Our target is a NIPSNAP domain-containing protein from Neorhizobium: MNDTITQLATVGPYDLRIYDVLEGEMETLLQVLAELALPMMPEYGIMPVGFWTEETAERLFQISSYSRLEDVQSNWDRFHADPRWQEGLARIRQDRVIVKKVETVLLRGLDSLPSAGSCEAATGGCL

We start from this nanobody: EVQLVESGGGLVQAGGSLRLSCVASGIDISDHDMAWYRQPPGNERDWVATIRPSSTTYADSVKGRFTVSRDNAKNTLYLQMNSLEPEDTATYYCWDNTLGIWGQGTLVTVSS

Predicted structure:
């Protein structure tokens, strides 16, 4: 066991979504997520792992998993096209804008961390 | 005040072309997920195309005929529609998915 690779959790494809939230609108965004988005996401193959906020309430972070990396964009496209999302968002936000930007970073899960001197990779290498 | 305003709709003969514009005001949309939808008379709203900073996607019914693009200097989203068919007759809407905002729509009528 001297060259043990550290075993990590599930390696399914992930994305990180970062919501830039307008001042005073974090509670509104959390309502949208809890009442509208979270119940719908699994229907579209979007499997939330977790949600986090900054202490300043300026940003919200969401990590989700998917069956395949190539499904991420199409799953969100189908989700956003659902009238329940579009009409429900309008109902909750009323005439206000709640986020000003959403960034998405596609993530590859790691199933292990390297032992000292044991790993060589061309791109996305050992951490 | 944040608004999306579509324009460029009108009457066009089958086989013709139109270019729709969606001008945003009150916020910069250069890195937003934006989409075009259309609502044919008496029918539900259908997705047409999506543009992201990194990609574009299209409904099968419009692939190869329609092109979505944006001009960040003008804060404007475009839909270039070529080889129009009567089935493309609809009110076309701009949607900002990041903001959750619709435009008011622009009518396209394709005559046979």
């Amino acid at each position: 066991m001297n060259d043990t690779i550290t075993q990590l959790a599930t390696v399914g494809p992930y994305d990180l979504r970062i919501y830039d939230v307008l001042e005073g609108e974090m509670e509104t965004l959390l309502q949208v997520l809890a009442e509208l988005a979270l119940p719908m996401m699994p229907e579209y193959g979007i499997m939330p792992v977790g949600f986090w906020t900054e202490e300043t309430a300026e940003r919200l972070f969401q990590i989700s998993s998917y069956s395949r990396l190539e499904d991420v964009q199409s799953n969100w496209d189908r989700f956003h096209a659902d009238p329940r999302w579009q009409e429900g968002l309008a109902r909750i936000r009323q005439d206000r804008v709640i986020v000003k930007k959403v960034e998405t970073v596609l993530l590859r899960g790691l199933d292990s961390l390297p032992s000292a001197g044991s790993c060589e990779a061309a791109t996305g290498g050992c951490l | 005040e944040v608004q999306l305003v579509e324009s460029g709709g009108g009457l066009v003969q089958a086989g013709g072309s139109l270019r729709l514009s969606c001008v945003a005001s009150g916020i910069d949309i250069s890195d937003h997920d934006m989409a075009w939808y259309r609502q044919p008379p008496g029918n539900e709203r259908d997705w047409v195309a999506t543009i992201r900073p990194s990609s574009t996607t299209y409904a099968d019914s419009v692939k190869g005929r329609f092109t979505v693009s944006r001009d960040n200097a003008k804060n404007t989203l475009y839909l270039q529609m070529n080889s129009l068919e009567p089935e493309d007759t609809a009110t076309y809407y701009c949607w900002d998915n990041t903001l959750g905002i619709w435009g008011q729509g622009t009518l396209v009528t394709v005559s046979s």

The site combines a helical face of the target, from Gln73 to Arg93, a loop bearing Val97 and Val99, and a strand from Lys100 to Val102. Numbering is sequential along each chain, with no antibody scheme. Edited residues are always the binder's, and the partners they touch are the target's.

All structures and binding effects here are computed, not measured, and may be mistaken. Each trial edits the incumbent, the best design so far, and only a variant that beats it is carried forward.

## Trial 1

We begin with Asp31→Asn/Ser55→Asp/Thr98→Tyr. Asp31 in CDR1 forms a salt bridge with target Lys101, which Thr98 in CDR3 also touches. Ser55 in CDR2 hydrogen-bonds to Gln73.

The variant shows poorer predicted binding and has no reliable pose. Removing the charge that pairs with Lys101 is one possible cause.

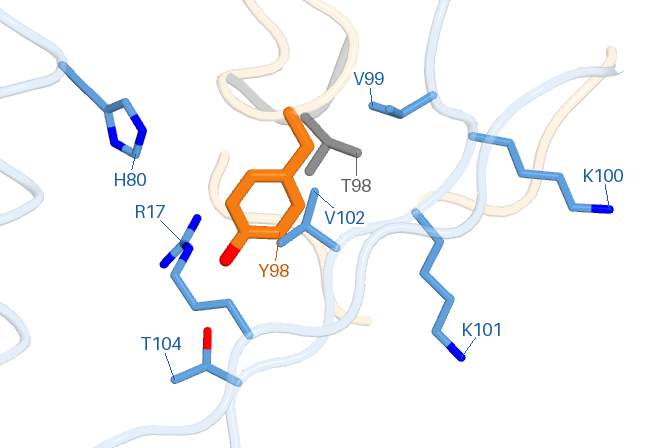
Thr98→Tyr near target Val99 to Val102, with the old side chain gray, the new one orange and the target's residues blue. In every panel, a dashed line is a polar contact in that particular model; the discussion ignores those that don't recur across predictions.

## Trial 2

Next is Thr50→Ile/Thr98→Val/Leu99→Thr. Thr50 in CDR2 grazes target Asp77, while in CDR3 Thr98 touches Lys101 and Leu99 rests on the target's Val97.

These edits make for a better binder in the prediction, and it becomes the incumbent. Ile50 reaches Asp77, and Thr99 keeps the old contact while its backbone bonds to Arg93. Val98 spreads across target Val99, Lys100 and Lys101. Trading a hydroxyl for a methyl may suit this patch, since lysine stems are nonpolar too.

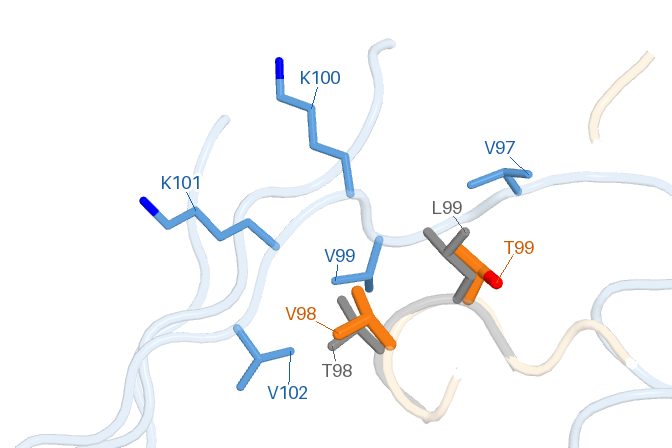
Thr98→Val/Leu99→Thr beside target Val97 and Val99 to Val102.

## Trial 3

Now take Ile50→Thr/Arg52→Tyr/Asn97→Val. Ile50 touches target Asp77, and Arg52 in CDR2 both bonds to Gln73 and forms a salt bridge with Asp77. Asn97 in CDR3 hydrogen-bonds to His80.

The predicted effect is that binding gets much stronger, and we have a new incumbent. Thr50 withdraws, and Tyr52 lies against Gln73 and hydrogen-bonds to Asp77. The binder's Val97 packs on His80, and its Trp95 gains contact with Trp85. Closer nonpolar packing may outweigh the lost salt bridge, though no single edit can take the credit.

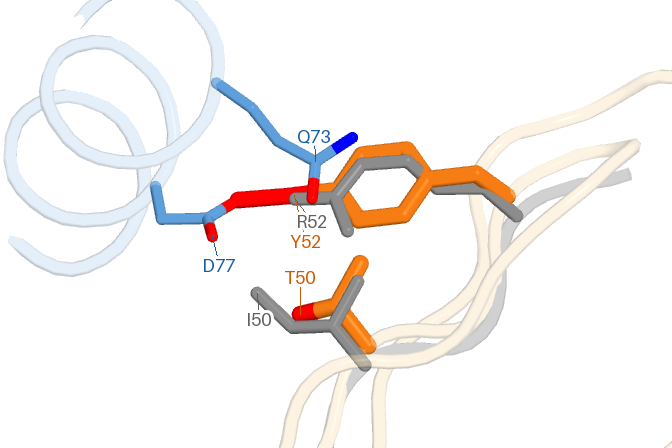
Arg52→Tyr/Ile50→Thr beside target Gln73 and Asp77.

## Trial 4

Consider His32→Gln/Trp95→His/Val97→Thr. His32 in CDR1 bonds to the backbone of target Lys100. In CDR3, Trp95 lies against His80, Trp85 and Gln86, and Val97 against His80.

As a result, much of the predicted affinity is lost. Gln32 shifts to Lys101 and Val102, Thr97 bonds through its backbone to Trp85, and His95 finds no lasting partner. The binder's Asp31 also loses its salt bridge. A smaller ring probably cannot cover what tryptophan does.

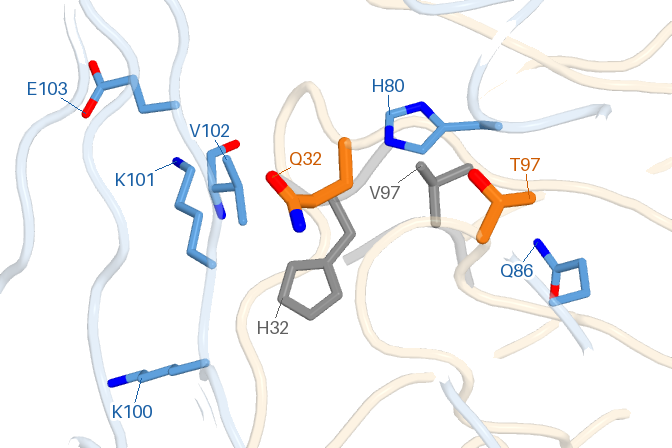
His32→Gln/Val97→Thr near target His80, Gln86 and Lys100 to Glu103.

## Trial 5

Here we have Asp31→Glu/Val98→Met/Gly100→Tyr. Asp31 pairs with target Lys101, Val98 sits on Val99, Lys101 and Val102, and the backbone of Gly100 in CDR3 bonds to Arg93.

Once these are in the sequence, affinity is expected to be far lower. No dependable pose emerges. All three side chains grow, so crowding is plausible.

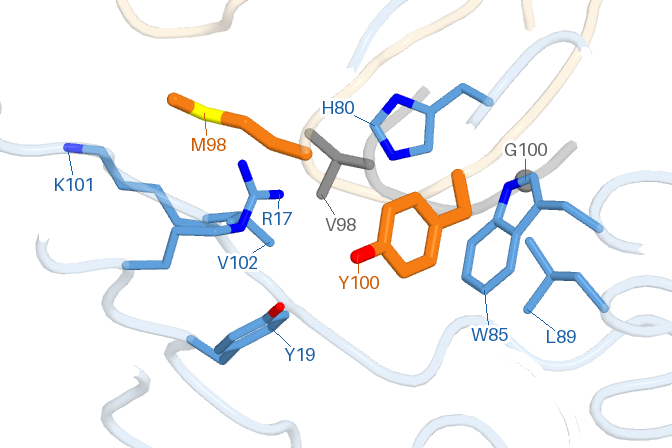
Gly100→Tyr/Val98→Met near target His80, Trp85, Leu89, Lys101 and Val102.

## Trial 6

We turn to Tyr52→Asn/Thr57→Ser/Val98→Ala. In CDR2, Tyr52 and Thr57 both hydrogen-bond to target Asp77, with the tyrosine also against Gln73. Val98 covers the patch around Lys101.

This variant shows far poorer predicted binding, with its placement uncertain. Every side chain shrinks, perhaps leaving too little surface against the target.

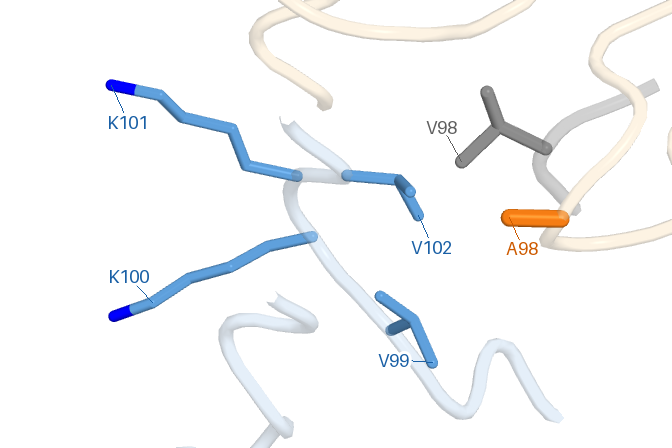
Val98→Ala beside target Val99 to Val102.

## Trial 7

Next comes Tyr52→Ala/Gly100→Arg/Ile101→Arg. Tyr52 engages target Gln73 and Asp77, Gly100 bonds to Arg93, and Ile101 in CDR3 only brushes Arg93 and the target's Val97.

Against the target, this makes for a much worse binder in the model, without a convincing pose. Alanine cannot replace tyrosine's hydrogen bond, and the new arginines may repel Arg93.

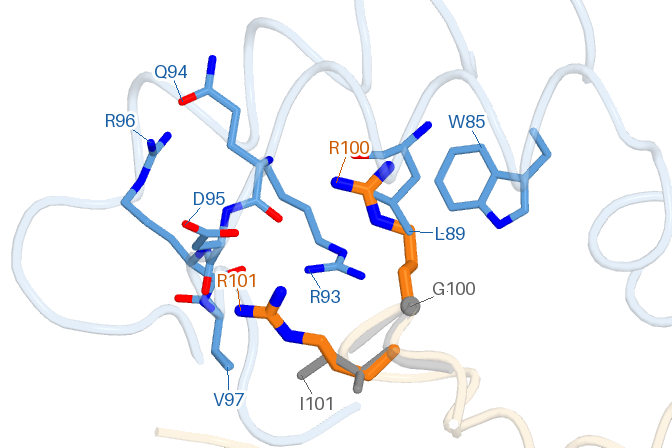
Gly100→Arg/Ile101→Arg, laid onto the earlier design's pose, near target Leu89 and Arg93 to Val97.

## Trial 8

Now try Asp31→Leu/Trp95→Thr/Val98→Pro. Asp31 and Val98 meet the target around Lys101, and Trp95 spans His80, Trp85 and Gln86.

The predicted effect is that binding gets much weaker, and the pose is unresolved. A charge and a large ring disappear while proline constrains the loop, so any of the edits could be responsible.

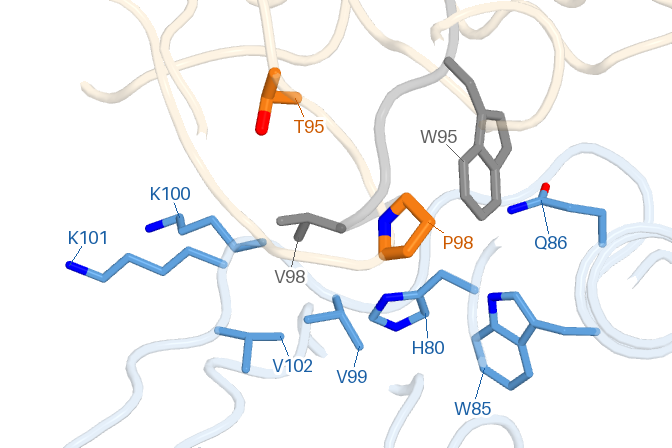
Val98→Pro/Trp95→Thr near target His80, Trp85, Gln86 and Val99 to Val102.

## Trial 9

The edits are His32→Asn/Tyr52→Arg/Val97→Tyr. His32 holds the backbone of target Lys100, Tyr52 meets Gln73 and Asp77, and the binder's Val97 touches His80.

Predicted affinity is largely lost as a result, and no pose can be trusted. Arginine at 52 is compatible with the starting pose, so suspicion falls more on the shorter residue at 32 or the bulk at 97.

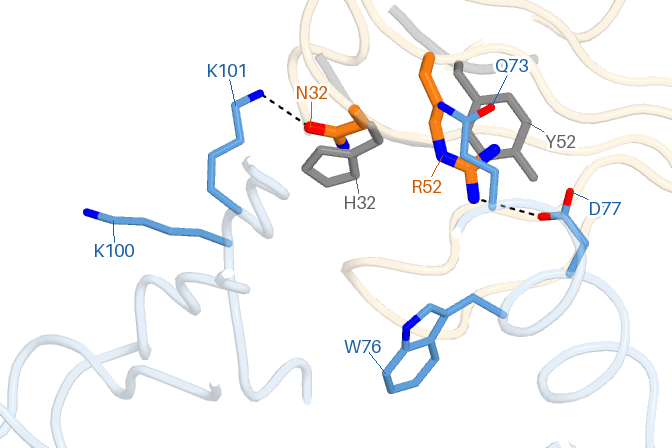
Tyr52→Arg/His32→Asn near target Gln73, Asp77, Lys100 and Lys101.

## Trial 10

Take Tyr52→His/Ser55→Thr, both in CDR2. Tyr52 packs against target Gln73 and bonds to Asp77, while Ser55 now scarcely reaches Gln73.

With these in place, computed affinity is higher, and the variant becomes the incumbent. His52 does both of tyrosine's jobs, and Thr55 hydrogen-bonds to Gln73. The smaller ring may let the loop settle, or threonine's branch may orient its hydroxyl.

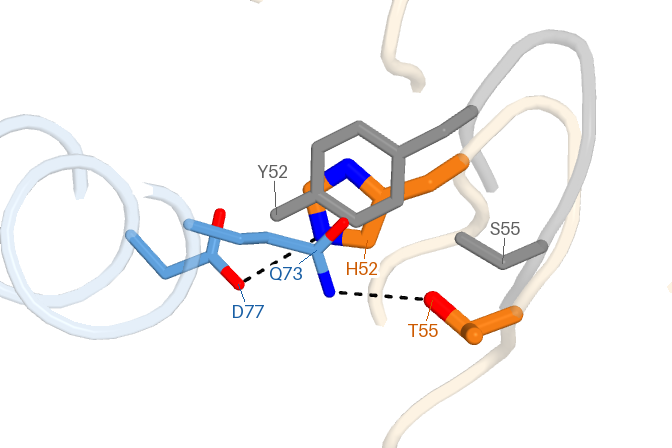
Tyr52→His/Ser55→Thr beside target Gln73 and Asp77.

## Trial 11

We move to Asp31→Val/Thr55→Val/Val98→Ala. Asp31 pairs with target Lys101, Thr55 bonds to Gln73, and Val98 touches Val99, Lys101 and Val102.

The variant shows poorer binding in the prediction. Val31 and Ala98 touch only Lys101, and Val55 hardly meets Gln73. Valine has threonine's shape without its hydroxyl, so that lost bond probably adds to the lost salt bridge and packing.

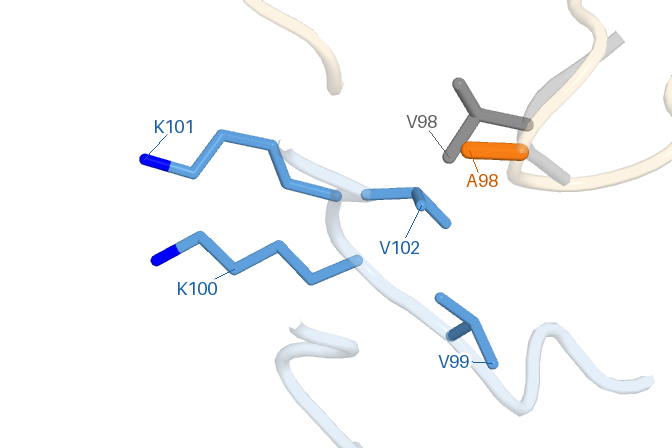
Val98→Ala beside target Val99 to Val102.

## Trial 12

Next is His32→Ala/Trp95→Arg/Thr99→Gln. His32 bonds to the backbone of target Lys100, Trp95 covers His80, Trp85 and Gln86, and Thr99 rests on the target's Val97.

This makes for a far worse predicted binder. Gln99 adds bonds to Arg93 and the backbone of target Val99, but Ala32 loses contact and Arg95 keeps only Gln86. The binder's Tyr37 and Thr55 lose their hydrogen bonds too. The gains in one loop apparently cannot repay these losses.

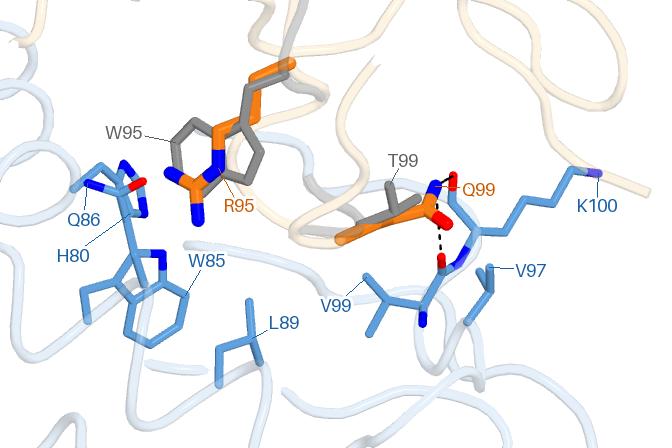
Thr99→Gln/Trp95→Arg near target His80, Trp85, Gln86, Val97 and Val99.

## Trial 13

Consider Ile27→Tyr/Ile101→Asp. Ile27 in CDR1 leans on target Lys100, and Ile101 skims Arg93 and the target's Val97.

Binding is expected to get much weaker. Asp101 forms a salt bridge with Arg93, but Tyr27 has no stable contact, and Thr55 lets go of Gln73. An exposed salt bridge competes with water and may be worth less than what is lost.

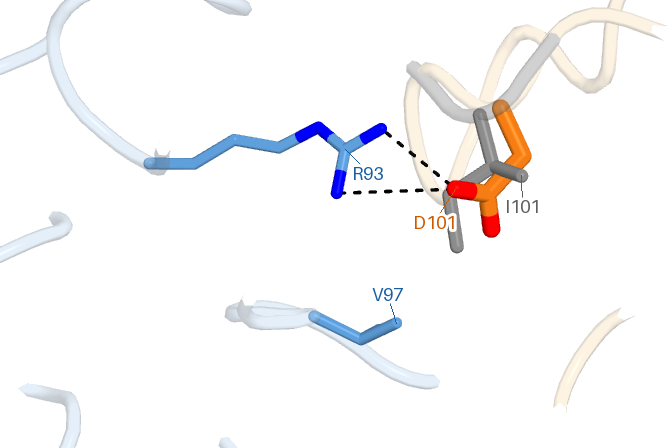
Ile101→Asp beside target Arg93 and Val97.

## Trial 14

Here the edits are Thr55→Lys/Thr99→Pro. Thr55 bonds to target Gln73, and Thr99 touches the target's Val97.

As a result, modelled affinity falls sharply. Lys55 finds no steady partner. Pro99 bonds through its backbone to Arg93 but leaves target Val97, and the binder's Trp95 slips off His80. Lysine may be too long, and proline may reshape CDR3.

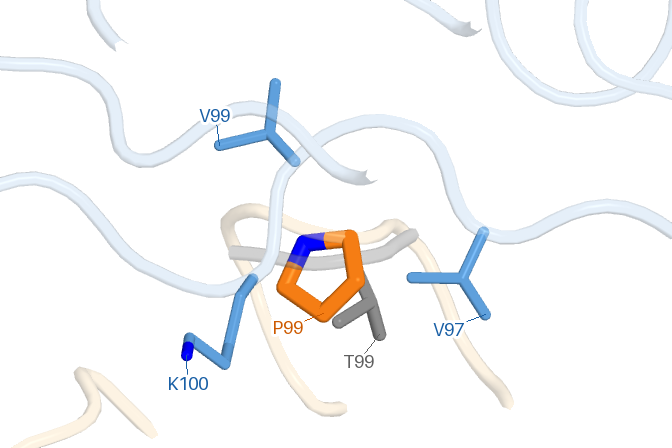
Thr99→Pro near target Val97, Val99 and Lys100.

## Trial 15

Now take His52→Tyr/Thr57→Ser/Val97→Asn. His52 meets target Gln73 and Asp77, Thr57 currently has no lasting contact, and the binder's Val97 touches His80.

Once these are made, expected affinity is much lower. Tyr52 bonds to Asp77 and the backbone of Gln73, Ser57 bonds to Asp77, and Asn97 still touches His80. However, Thr55 loses Gln73 and Trp95 loses His80. The contacts do not readily explain so large a drop.

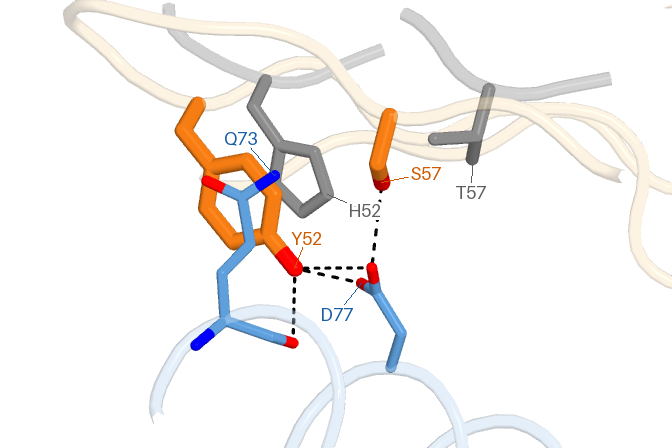
His52→Tyr/Thr57→Ser beside target Gln73 and Asp77.

## Trial 16

We come to Thr99→Ile/Gly100→Phe/Ile101→Glu, a continuous stretch of CDR3. Thr99 touches the target's Val97, Gly100 bonds to Arg93, and Ile101 lightly meets both.

The variant shows much poorer predicted binding and no settled pose. Tyrosine, arginine and phenylalanine at 100 all accompany this result, suggesting little room there.

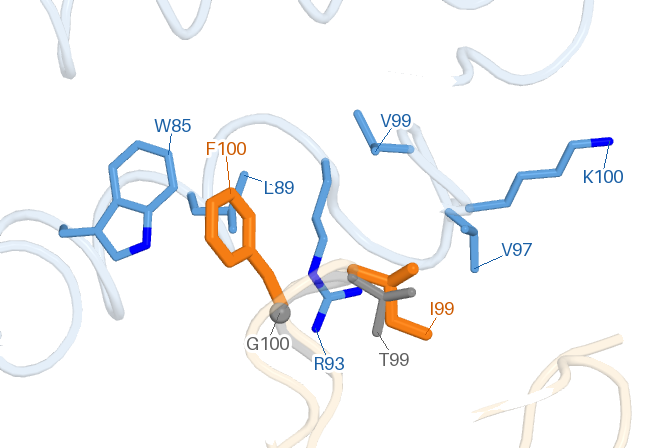
Gly100→Phe/Thr99→Ile, laid onto the earlier design's pose, near target Trp85, Leu89, Arg93 and Val97.

## Trial 17

Next we have Ile27→Trp/His52→Tyr/Val98→Ile. Ile27 rests on target Lys100, His52 engages Gln73 and Asp77, and Val98 sits on Val99, Lys101 and Val102.

These make for a far worse binder by prediction, with no credible placement. Tyrosine at 52 fits in an earlier incumbent, so added bulk at 27 or 98 seems the likelier cause.

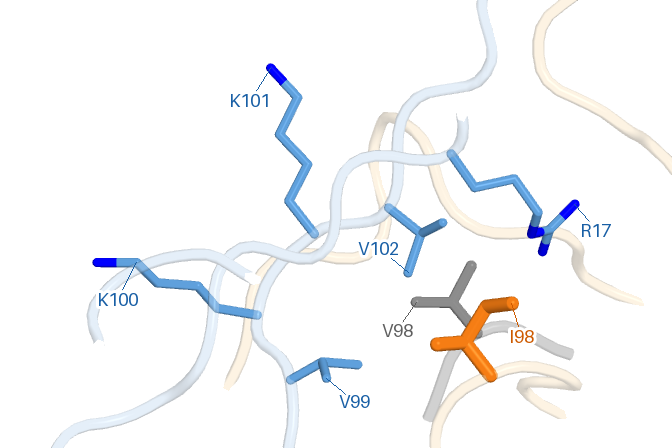
Val98→Ile near target Arg17 and Val99 to Val102.

## Trial 18

Consider Asp31→Trp/Gly100→Ala. Asp31 pairs with target Lys101, and the backbone of Gly100 bonds to Arg93.

The computed effect is that binding gets weaker. Ala100 keeps the backbone bond and adds contact with Leu89, while Trp31 has no consistent partner. A methyl seems to fit at 100, which points toward the missing salt bridge.

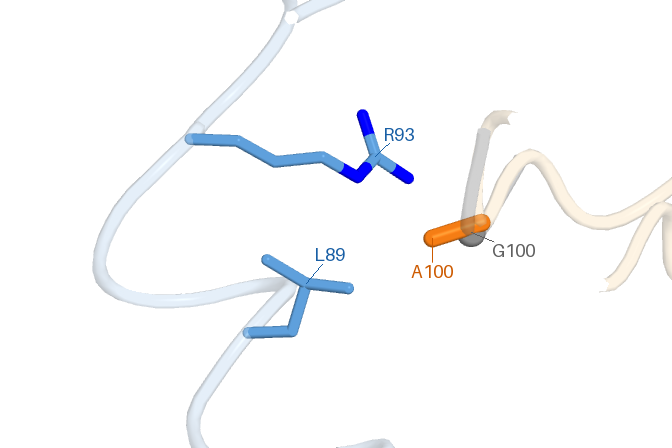
Gly100→Ala beside target Leu89 and Arg93.

## Trial 19

The edits are Thr55→Tyr/Val98→Ala/Thr99→Asp. Thr55 bonds to target Gln73, while Val98 and Thr99 cover the target's Val97, Val99, Lys101 and Val102.

As a result, predicted affinity drops steeply, and the pose is undetermined. Tyrosine may crowd Gln73, alanine offers less packing, and aspartate puts charge beside a nonpolar surface.

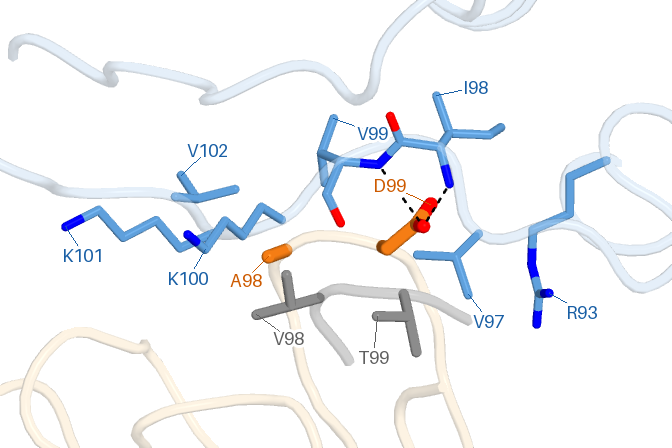
Thr99→Asp/Val98→Ala near target Arg93 and Val97 to Val102.

## The resulting design

The best design overall comes from trial 10: EVQLVESGGGLVQAGGSLRLSCVASGIDISDHDMAWYRQPPGNERDWVATIHPSTTTYADSVKGRFTVSRDNAKNTLYLQMNSLEPEDTATYYCWDVVTGIWGQGTLVTVSS

It carries Arg52→His/Ser55→Thr/Asn97→Val/Thr98→Val/Leu99→Thr. It is predicted to bind far better than the starting nanobody, with a confidently modelled interface.

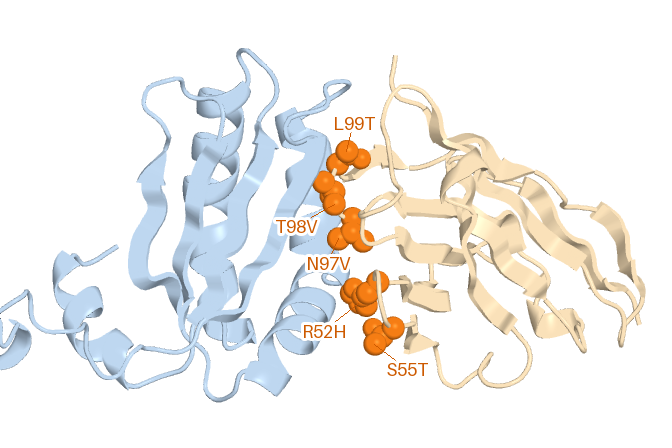
The whole final complex, with the target pale blue, the binder pale orange and the side chains that differ from the start as orange spheres.

So what does this target want? Edits always come in groups here, so each preference is an inference. On the helical face, the predictions favor histidine at binder position 52 to pack on Gln73 and bond to Asp77, and threonine at 55 to offer Gln73 a hydroxyl. They favor tryptophan at 95 across His80, Trp85 and Gln86, with valine at 97 against His80. The binder's framework Tyr37 and Trp102 also meet Gln86, though neither is varied.

Along the target's loop and strand, they favor a compact valine at binder position 98, threonine at 99, and a very small residue at 100, whose backbone bonds to Arg93. In CDR1, they favor isoleucine at 27 and histidine at 32 for Lys100, and aspartate at 31 for Lys101.

The predictions argue against bulky rings at 27, 55, 98 or 100, proline at 98 or 99, and replacing the binder's Asp31, His32 or Trp95. Above all, they favor keeping these contacts together, since a new hydrogen bond or salt bridge can accompany much weaker predicted binding when other contacts slip.